# Shaping a minibinder for a Lautropia mirabilis transcriptional regulator

A phenylalanine stands out from one helix of this site, with a three-helix, 79-residue minibinder gathered against it. The target is a transcriptional regulator from Lautropia mirabilis, possibly just one domain of it. Every structure and outcome here is computed by prediction, and none is measured in an experiment.

Target sequence: MQVRLIKNDQDCAAALARIAELASGNLVPDSPEHDEYRLLSLVIKDYESRTVPQEQADPIDTILFYMDQMGLSRKDMVAYLGSLPRVSEVLSRRRRLTLAMMRRLNEGLGIPLDILVRPYELERGAGSAMRVAGQEGLALV

Starting binder: PPSYRFYRRAALPILDEAIEKGIRLPEFKEVAKQALEAIAEAMARIARGEMSEEERREAEREIRELHRELLRLFREALQ

Predicted starting complex, target first:
């Protein structure tokens, strides 16, 4: 097997195509095929780290993605986001994710924390619910 | 909506865990191959300037469905 750095998307596509071929086979730990898979995965991860943040999936779009992929309803999200009104507010960008929500989403659904902590804008008029408690309104932005 | 690059990042950890856990379900392997091939093809065509915006969106819809099936089969195989 030859080890080559990935310098562009064409190189990355070739590495992924090779991984696709390996995935159809029997990737037994410690096999030469598994070693090749691991090396290709490492060089792809290196390339991805050098091209971030070319992809700008924000936390809310990512949560919606995981819901779509896992067949989860808004009711299912209560376990991570609180009540149904809270789920609706968070998913419509009217309420900001809290650290507790991020932890539950990461622990329960495997959503990467480095995505969940990314900044995103709330909808216009968002944050009015936070003022009901009589707090530090400016920190809500 | 997520691009093919997002699915690239999402698919590899699933495959990593499947290998670690010794998943041997043939349907999982076939869908994993199909998903990675679709992502690789989209990347290659976009890099060469050979894909219109409409074609890109069609490819990304296909990738989304394959990834959804990959997750379903992954969860089934863990039972």
């Amino acid at each position: 097997m030859q080890v080559r750095l990935i310098k562009n998307d064409q190189d990355c596509a070739a590495a992924l195509a090779r991984i696709a071929e390996l995935a159809s086979g029997n990737l037994v730990p410690d096999s030469p095929e598994h070693d090749e898979y691991r090396l290709l995965s490492l060089v792809i991860k290196d390339y991805e780290s050098r091209t971030v943040p070319q992809e700008q999936a924000d936390p809310i779009d990512t949560i919606l993605f995981y819901m779509d992929q896992m067949g989860l309803s808004r009711k299912d999200m209560v376990a991570y986001l609180g009540s149904l009104p809270r789920v609706s507010e968070v998913l419509s960008r009217r309420r900001r994710l809290t650290l507790a929500m991020m932890r539950r989403l990461n622990e329960g659904l495997g959503i990467p924390l480095d995505i969940l902590v990314r900044p995103y804008e709330l909808e216009r008029g968002a944050g009015s619910a936070m003022r009901v408690a009589g707090q530090e309104g400016l920190a809500l932005v | 909506p997520p691009s093919y690059r997002f699915y690239r990042r999402a698919a590899l950890p699933i495959l990593d865990e499947a290998i670690e856990k010794g998943i041997r379900l043939p349907e999982f392997k076939e869908v994993a191959k199909q998903a990675l091939e679709a992502i690789a093809e989209a990347m290659a065509r976009i890099a060469r300037g050979e894909m219109s915006e409409e074609e890109r969106r069609e490819a990304e819809r296909e990738i989304r469905e394959l990834h959804r099936e990959l997750l379903r089969l992954f969860r089934e195989a863990l039972q």

Each round mutates the parent, the best binder so far. Residues belong to the binder unless marked as the target's.

## Contacts across the three helices

Round 1: what do Phe6→Asn, Ala40→Trp and Leu71→Asn do?

Result: The design ranks far lower. Phe6 in helix 1 rests on target Thr62 and Phe65, and Leu71 in helix 3 on target Gln69; the small, polar asparagines hardly reach these partners. In helix 2, Trp40 loses alanine's contact with target Leu16, perhaps because its ring cannot sit so close.

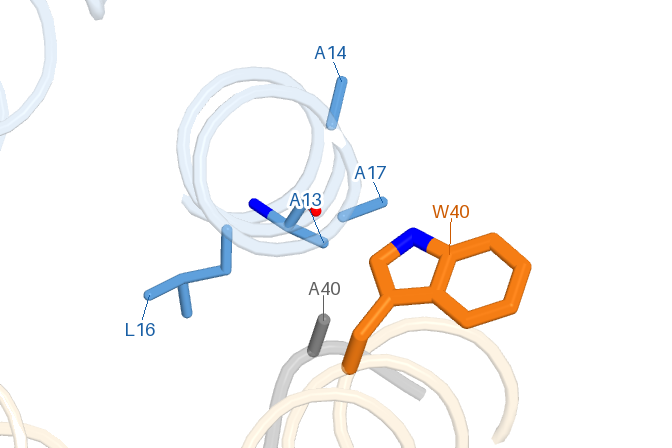
Ala40→Trp beside target Ala13, Leu16 and Ala17, with the old side chain gray, the new one orange and target residues blue. Dashes in these pictures mark polar contacts in a single prediction; the text follows the consensus of the predictions, so the two can differ.

Round 2: how do Glu37→Met, His67→Phe and Arg75→Gln fare?

Result: The ranking is essentially unchanged. Met37 settles against target Ala17 and Ala20, while Phe67 gives up histidine's hydrogen bond to target Gln69. Position 75 shifts its hydrogen bond from the target's Met70 backbone to that of Gly108. Gains and losses may cancel.

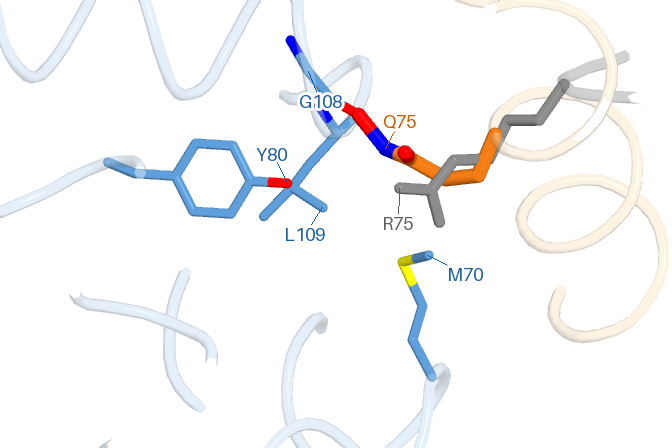
Arg75→Gln near target Met70 and Gly108.

Round 3: what happens with Lys29→Ser, Lys33→His and His67→Phe?

Result: Predicted binding stays about level. Ser29 loses lysine's hydrogen bond to the target's Gly25 backbone, and His33 makes one to the backbone of target Ala20. Phe67 exchanges target Gln69 for Phe65.

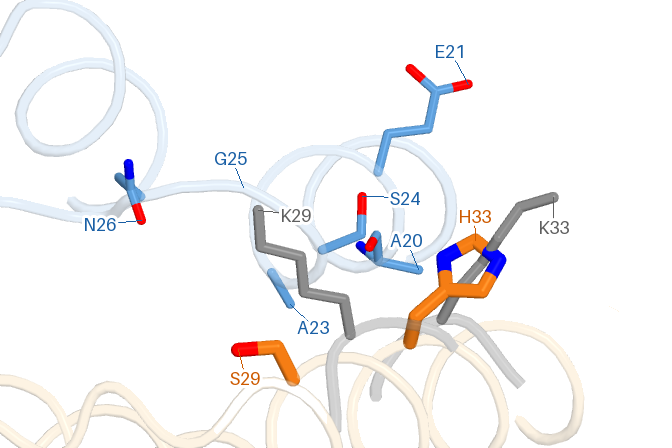
Lys33→His and Lys29→Ser near target Ala20, Ser24 and Gly25.

Round 4: what comes of Pro13→Ser, Glu17→Gln and His67→Phe?

Result: The design ranks far higher and becomes the parent, with all three mutations. Positions 13 and 17 of helix 1 previously had no stable partners. Ser13 now hydrogen-bonds to the target's Gly110 backbone and touches its Pro112, while Gln17 hydrogen-bonds to target Asn106. Phe67 nestles against the target's aromatic Phe65 and Tyr66. Since Phe67 also appeared in two neutral rounds, the new polar contacts probably contribute, though no mutation is tested alone.

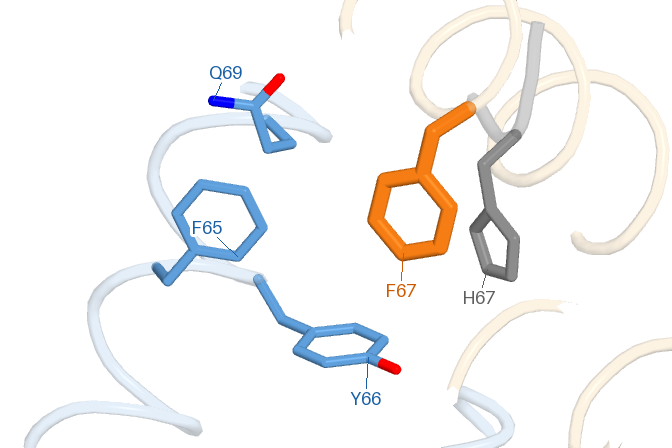
His67→Phe beside target Phe65, Tyr66 and Gln69.

Round 5: do Tyr4→Leu, Arg8→Met and Arg64→Glu matter?

Result: The predicted effect is neutral. Leu4 drops tyrosine's hydrogen bond to target Asp9, while Glu64 makes one to target Gln69. Met8 loses the salt bridge to target Glu48 but still lies along target Cys12 and Leu16 and adds Ile44. Arginine's long carbon stem may matter as much as its charge.

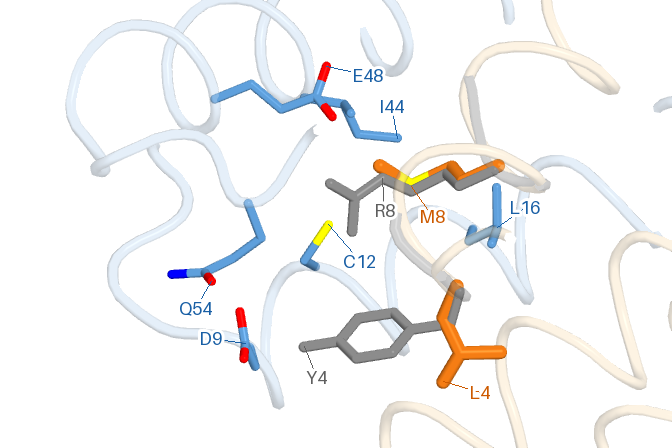
Arg8→Met and Tyr4→Leu near target Asp9, Leu16, Ile44 and Glu48.

## Helix 3 and the target's nonpolar patches

Round 6: where do Tyr7→Lys, Glu37→Asp and Leu71→Phe lead?

Result: They are predicted to weaken binding greatly. Lys7 still meets target Phe65, but puts a charged chain where a ring was. Phe71 keeps target Met70 and trades its Tyr66 for Leu109, and Phe6 loses target Thr62 and Ile115. Asp37, like glutamate, only grazes the target. Disturbed packing around the target's aromatic pair is a plausible cause.

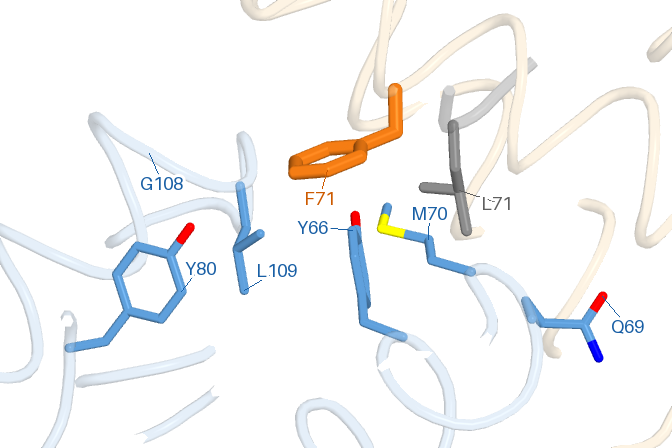
Leu71→Phe near target Tyr66, Met70 and Leu109.

Round 7: what about Arg8→Asn, Leu71→Ala and Leu78→Tyr?

Result: This variant ranks lower. Asn8 hydrogen-bonds to target Glu48 but, unlike arginine or methionine, falls short of target Cys12. Ala71 no longer reaches target Tyr66, and Tyr78 simply keeps leucine's contact with target Gly108. The shortened side chains probably leave nonpolar surface uncovered.

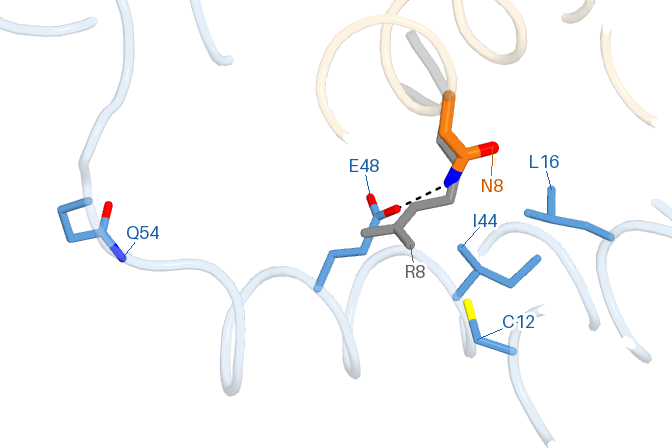
Arg8→Asn near target Cys12, Leu16 and Glu48.

Round 8: how does the binder take Ala32→Ile, Arg64→Lys and Phe74→Lys?

Result: It is predicted to bind worse. Ile32 remains at the fringe, and Lys64 stays against target Gln69, adding a hydrogen bond. Lys74 replaces the ring's packing on target Leu109 with a hydrogen bond to that residue's backbone, likely a poor exchange. Gln17 also loses its bond to target Asn106.

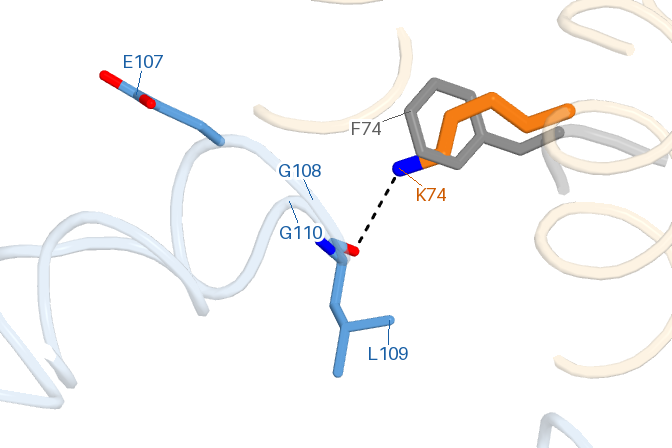
Phe74→Lys beside target Leu109.

Round 9: what follows from Tyr4→Arg, Ile19→Met and Phe74→Lys?

Result: The predicted effect is strongly negative. Arg4 forms a salt bridge with target Asp9, and Met19 keeps target Leu27 and Tyr37 while adding His34, so neither shows an obvious defect. Lys74 again abandons packing on target Leu109, this time bonding to the target's Glu107 backbone. The contacts do not explain why this drop exceeds the previous one.

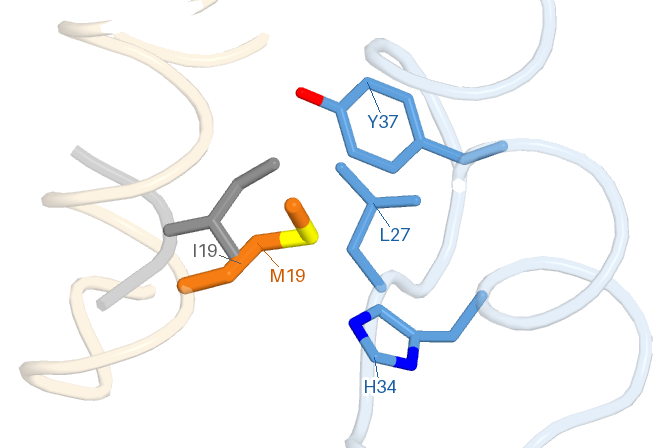
Ile19→Met among target Leu27, His34 and Tyr37.

Round 10: what is the effect of Ile19→Val, Arg24→Ile and Phe74→Val?

Result: The design falls far below the parent. The shorter Val19 touches target His34 but loses Tyr37. In the loop, Ile24 loses arginine's faint contact with target Val28. Val74 has no lasting partner, which suggests that position 74 needs reach as well as nonpolar character.

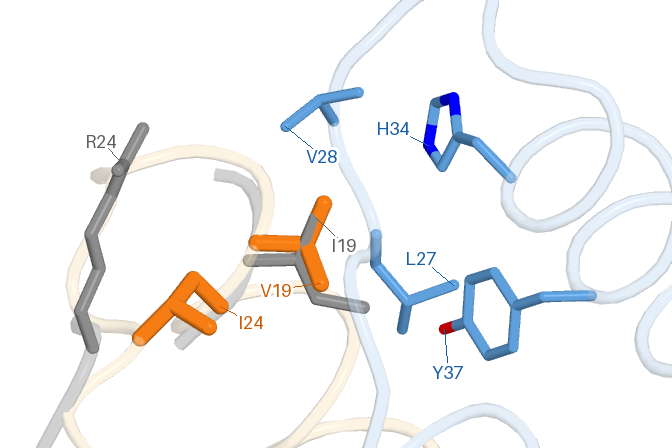
Ile19→Val and Arg24→Ile near target Leu27, Val28, His34 and Tyr37.

## Helices 1 and 2 and the edges of the site

Round 11: how do Leu15→Val, Ala32→Phe and Ala47→Trp compare with the parent?

Result: They rank lower. Val15 keeps target Tyr37 but loses Ala23. Phe32 now meets target Ile19 and Ala23, and Trp47 spreads from target Asp9 onto Asn8 and Gln10. Contacts alone do not account for the decline, but added bulk evidently guarantees nothing.

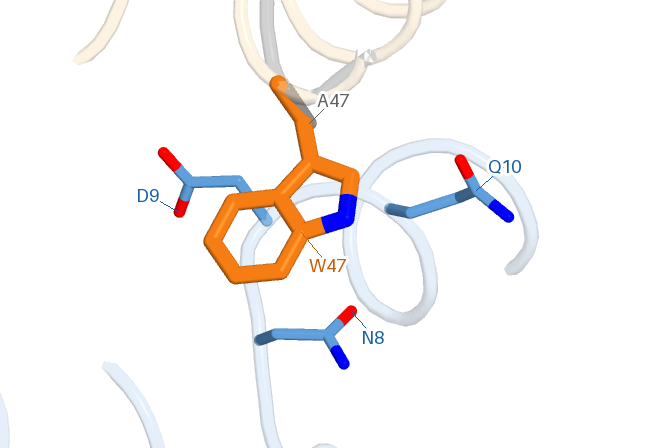
Ala47→Trp beside target Asn8, Asp9 and Gln10.

Round 12: what do Lys21→His, Lys29→Ser and Glu37→Met bring?

Result: They are predicted to strengthen binding, and all three pass into the new parent. Where Lys21 leaned on target Glu107, histidine hydrogen-bonds to its backbone. Ser29 stays on target Ser24 but gives up bonds to target Gly25 and Asn26. Met37 covers target Ala17 and Ala20, methyl groups better suited to it than to a charged glutamate. Ser29 and Met37 each appeared in a neutral round, so His21 or the combination may be responsible.

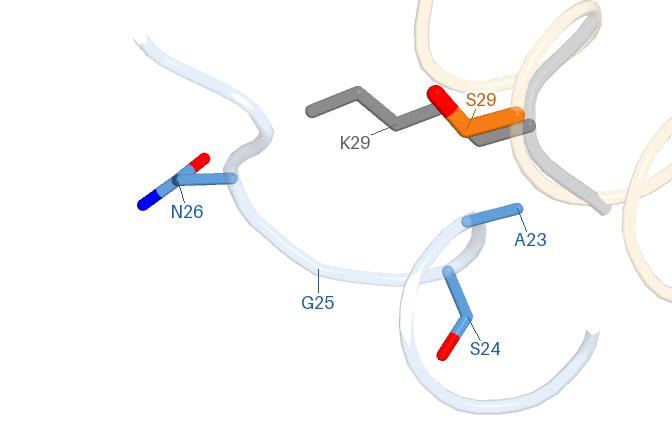
Lys29→Ser near target Ser24, Gly25 and Asn26.

Round 13: how do Arg5→Val, Gln17→His and Ala40→Leu turn out?

Result: The variant is predicted to bind far worse. Arg5 hydrogen-bonds to target Glu48 and Thr51, whereas valine has no polar tip and only touches target Val52. His17 preserves bonding to target Asn106. Leu40, like tryptophan earlier, loses target Leu16, and nearby Met37 and Ile39 lose contacts too, hinting that helix 2 needs a small residue here.

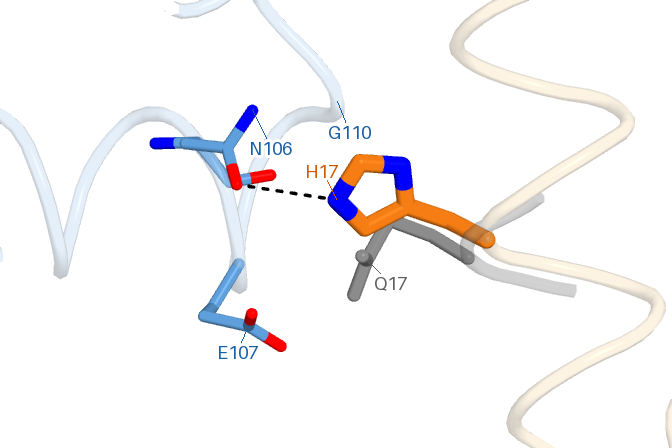
Gln17→His beside target Asn106 and Glu107.

Round 14: what changes with Phe6→Met, Arg64→Thr and Arg75→Trp?

Result: The ranking drops sharply. Met6 retains target Thr62 and Ile115 but loses Phe65, and the short Thr64 only brushes target Gln69. Trp75 leaves target Leu109 for Leu72 and a hydrogen bond to target Tyr80. Both replacements of Phe6 come in steep declines, consistent with a need for ring-to-ring contact.

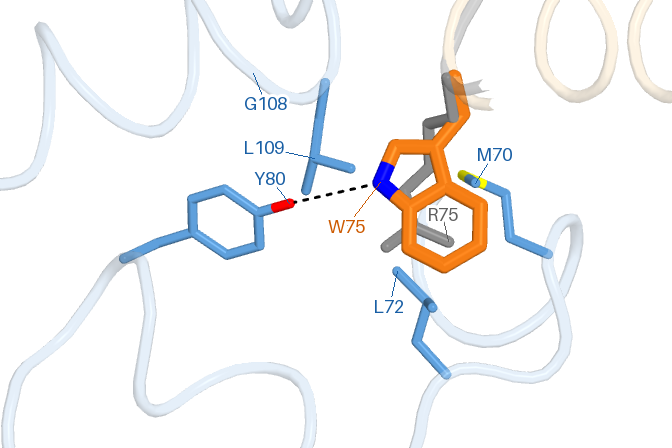
Arg75→Trp near target Met70, Leu72, Tyr80 and Leu109.

## Helix 1 along the acidic patch and groove

Round 15: what do Arg9→His, Leu15→Ile and Ser29→Tyr produce?

Result: The predicted effect is negative. Arg9 forms salt bridges with target Glu48 and Asp114; the shorter, mostly neutral histidine hydrogen-bonds only to Asp114. Ile15 loses target Leu27, and Tyr29 moves from target Ser24 to Asn26. Arg5 also loses hydrogen bonds, so a loosened polar network may contribute.

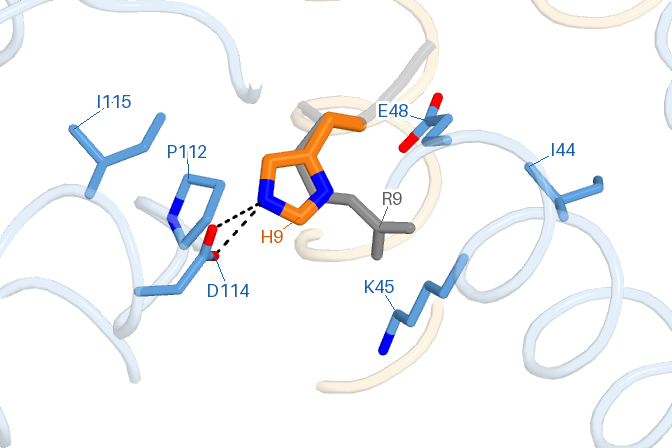
Arg9→His near target Glu48, Pro112 and Asp114.

Round 16: how do Arg9→Ile, Leu36→Ile and Ala44→Tyr play out?

Result: The design ranks below the parent. Ile9 rests on target Glu48 and Pro112 but cannot form salt bridges, and Arg5 again loses hydrogen bonds. Ile36 adds target Ile19 to leucine's contacts, and Tyr44 reaches target Gln10. As with histidine, the missing positive charge at position 9 is a likely cost.

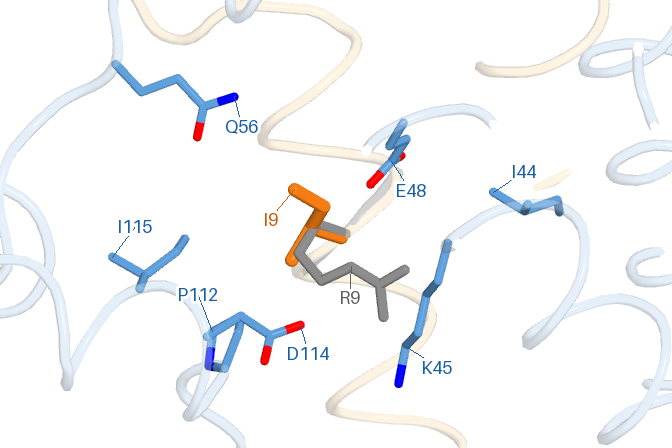
Arg9→Ile near target Glu48, Pro112 and Asp114.

Round 17: what results from Leu12→Phe, Ile14→Asn and Leu36→Lys?

Result: The variant ranks far lower, with no reliable bound arrangement predicted, so its contacts are unknown. In the parent, Leu12 sits in a groove of target Leu16, Ile19 and Ile44, Leu36 covers target Leu16 and Ala20, and Ile14 is peripheral. A bulky ring and a charge could each disrupt this nonpolar core.

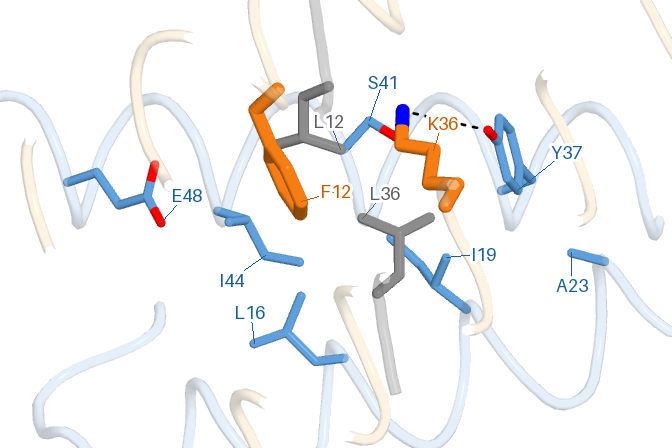
Leu12→Phe and Leu36→Lys near target Leu16, Ile19 and Ile44.

## The assembled interface

The best design comes from round 12 and ranks far above the start, with a confidently predicted interface. It carries Pro13→Ser, Glu17→Gln, Lys21→His, Lys29→Ser, Glu37→Met and His67→Phe.

Final binder: PPSYRFYRRAALSILDQAIEHGIRLPEFSEVAKQALMAIAEAMARIARGEMSEEERREAEREIRELFRELLRLFREALQ

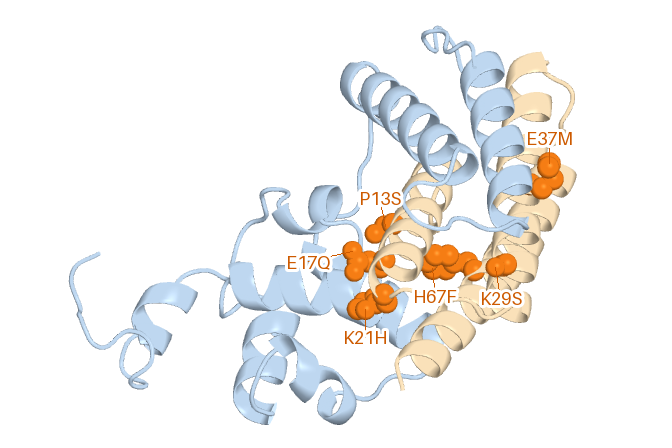
The final complex, with the target pale blue, the binder pale orange and side chains that differ from the start as orange spheres.

What does this target want? Because mutations came in groups, each preference is an inference. The predictions favor aromatic rings at positions 6, 7 and 67 around target Phe65, with Leu71 on target Tyr66 and Met70, and Phe74 on target Leu109. They favor leucines at 12 and 36 and a small Ala40 over target Leu16, with Leu15 and Ile19 against target Leu27 and Tyr37.

On the polar side, they favor arginines at 5 and 9 near target Glu48, a long side chain at 8, and hydrogen-bonding residues at 13, 17 and 21 facing the target's Asn106 to Gly110 stretch. They disfavor shortening the nonpolar anchors or making them polar, enlarging positions 12 and 40, and removing the charge at position 9.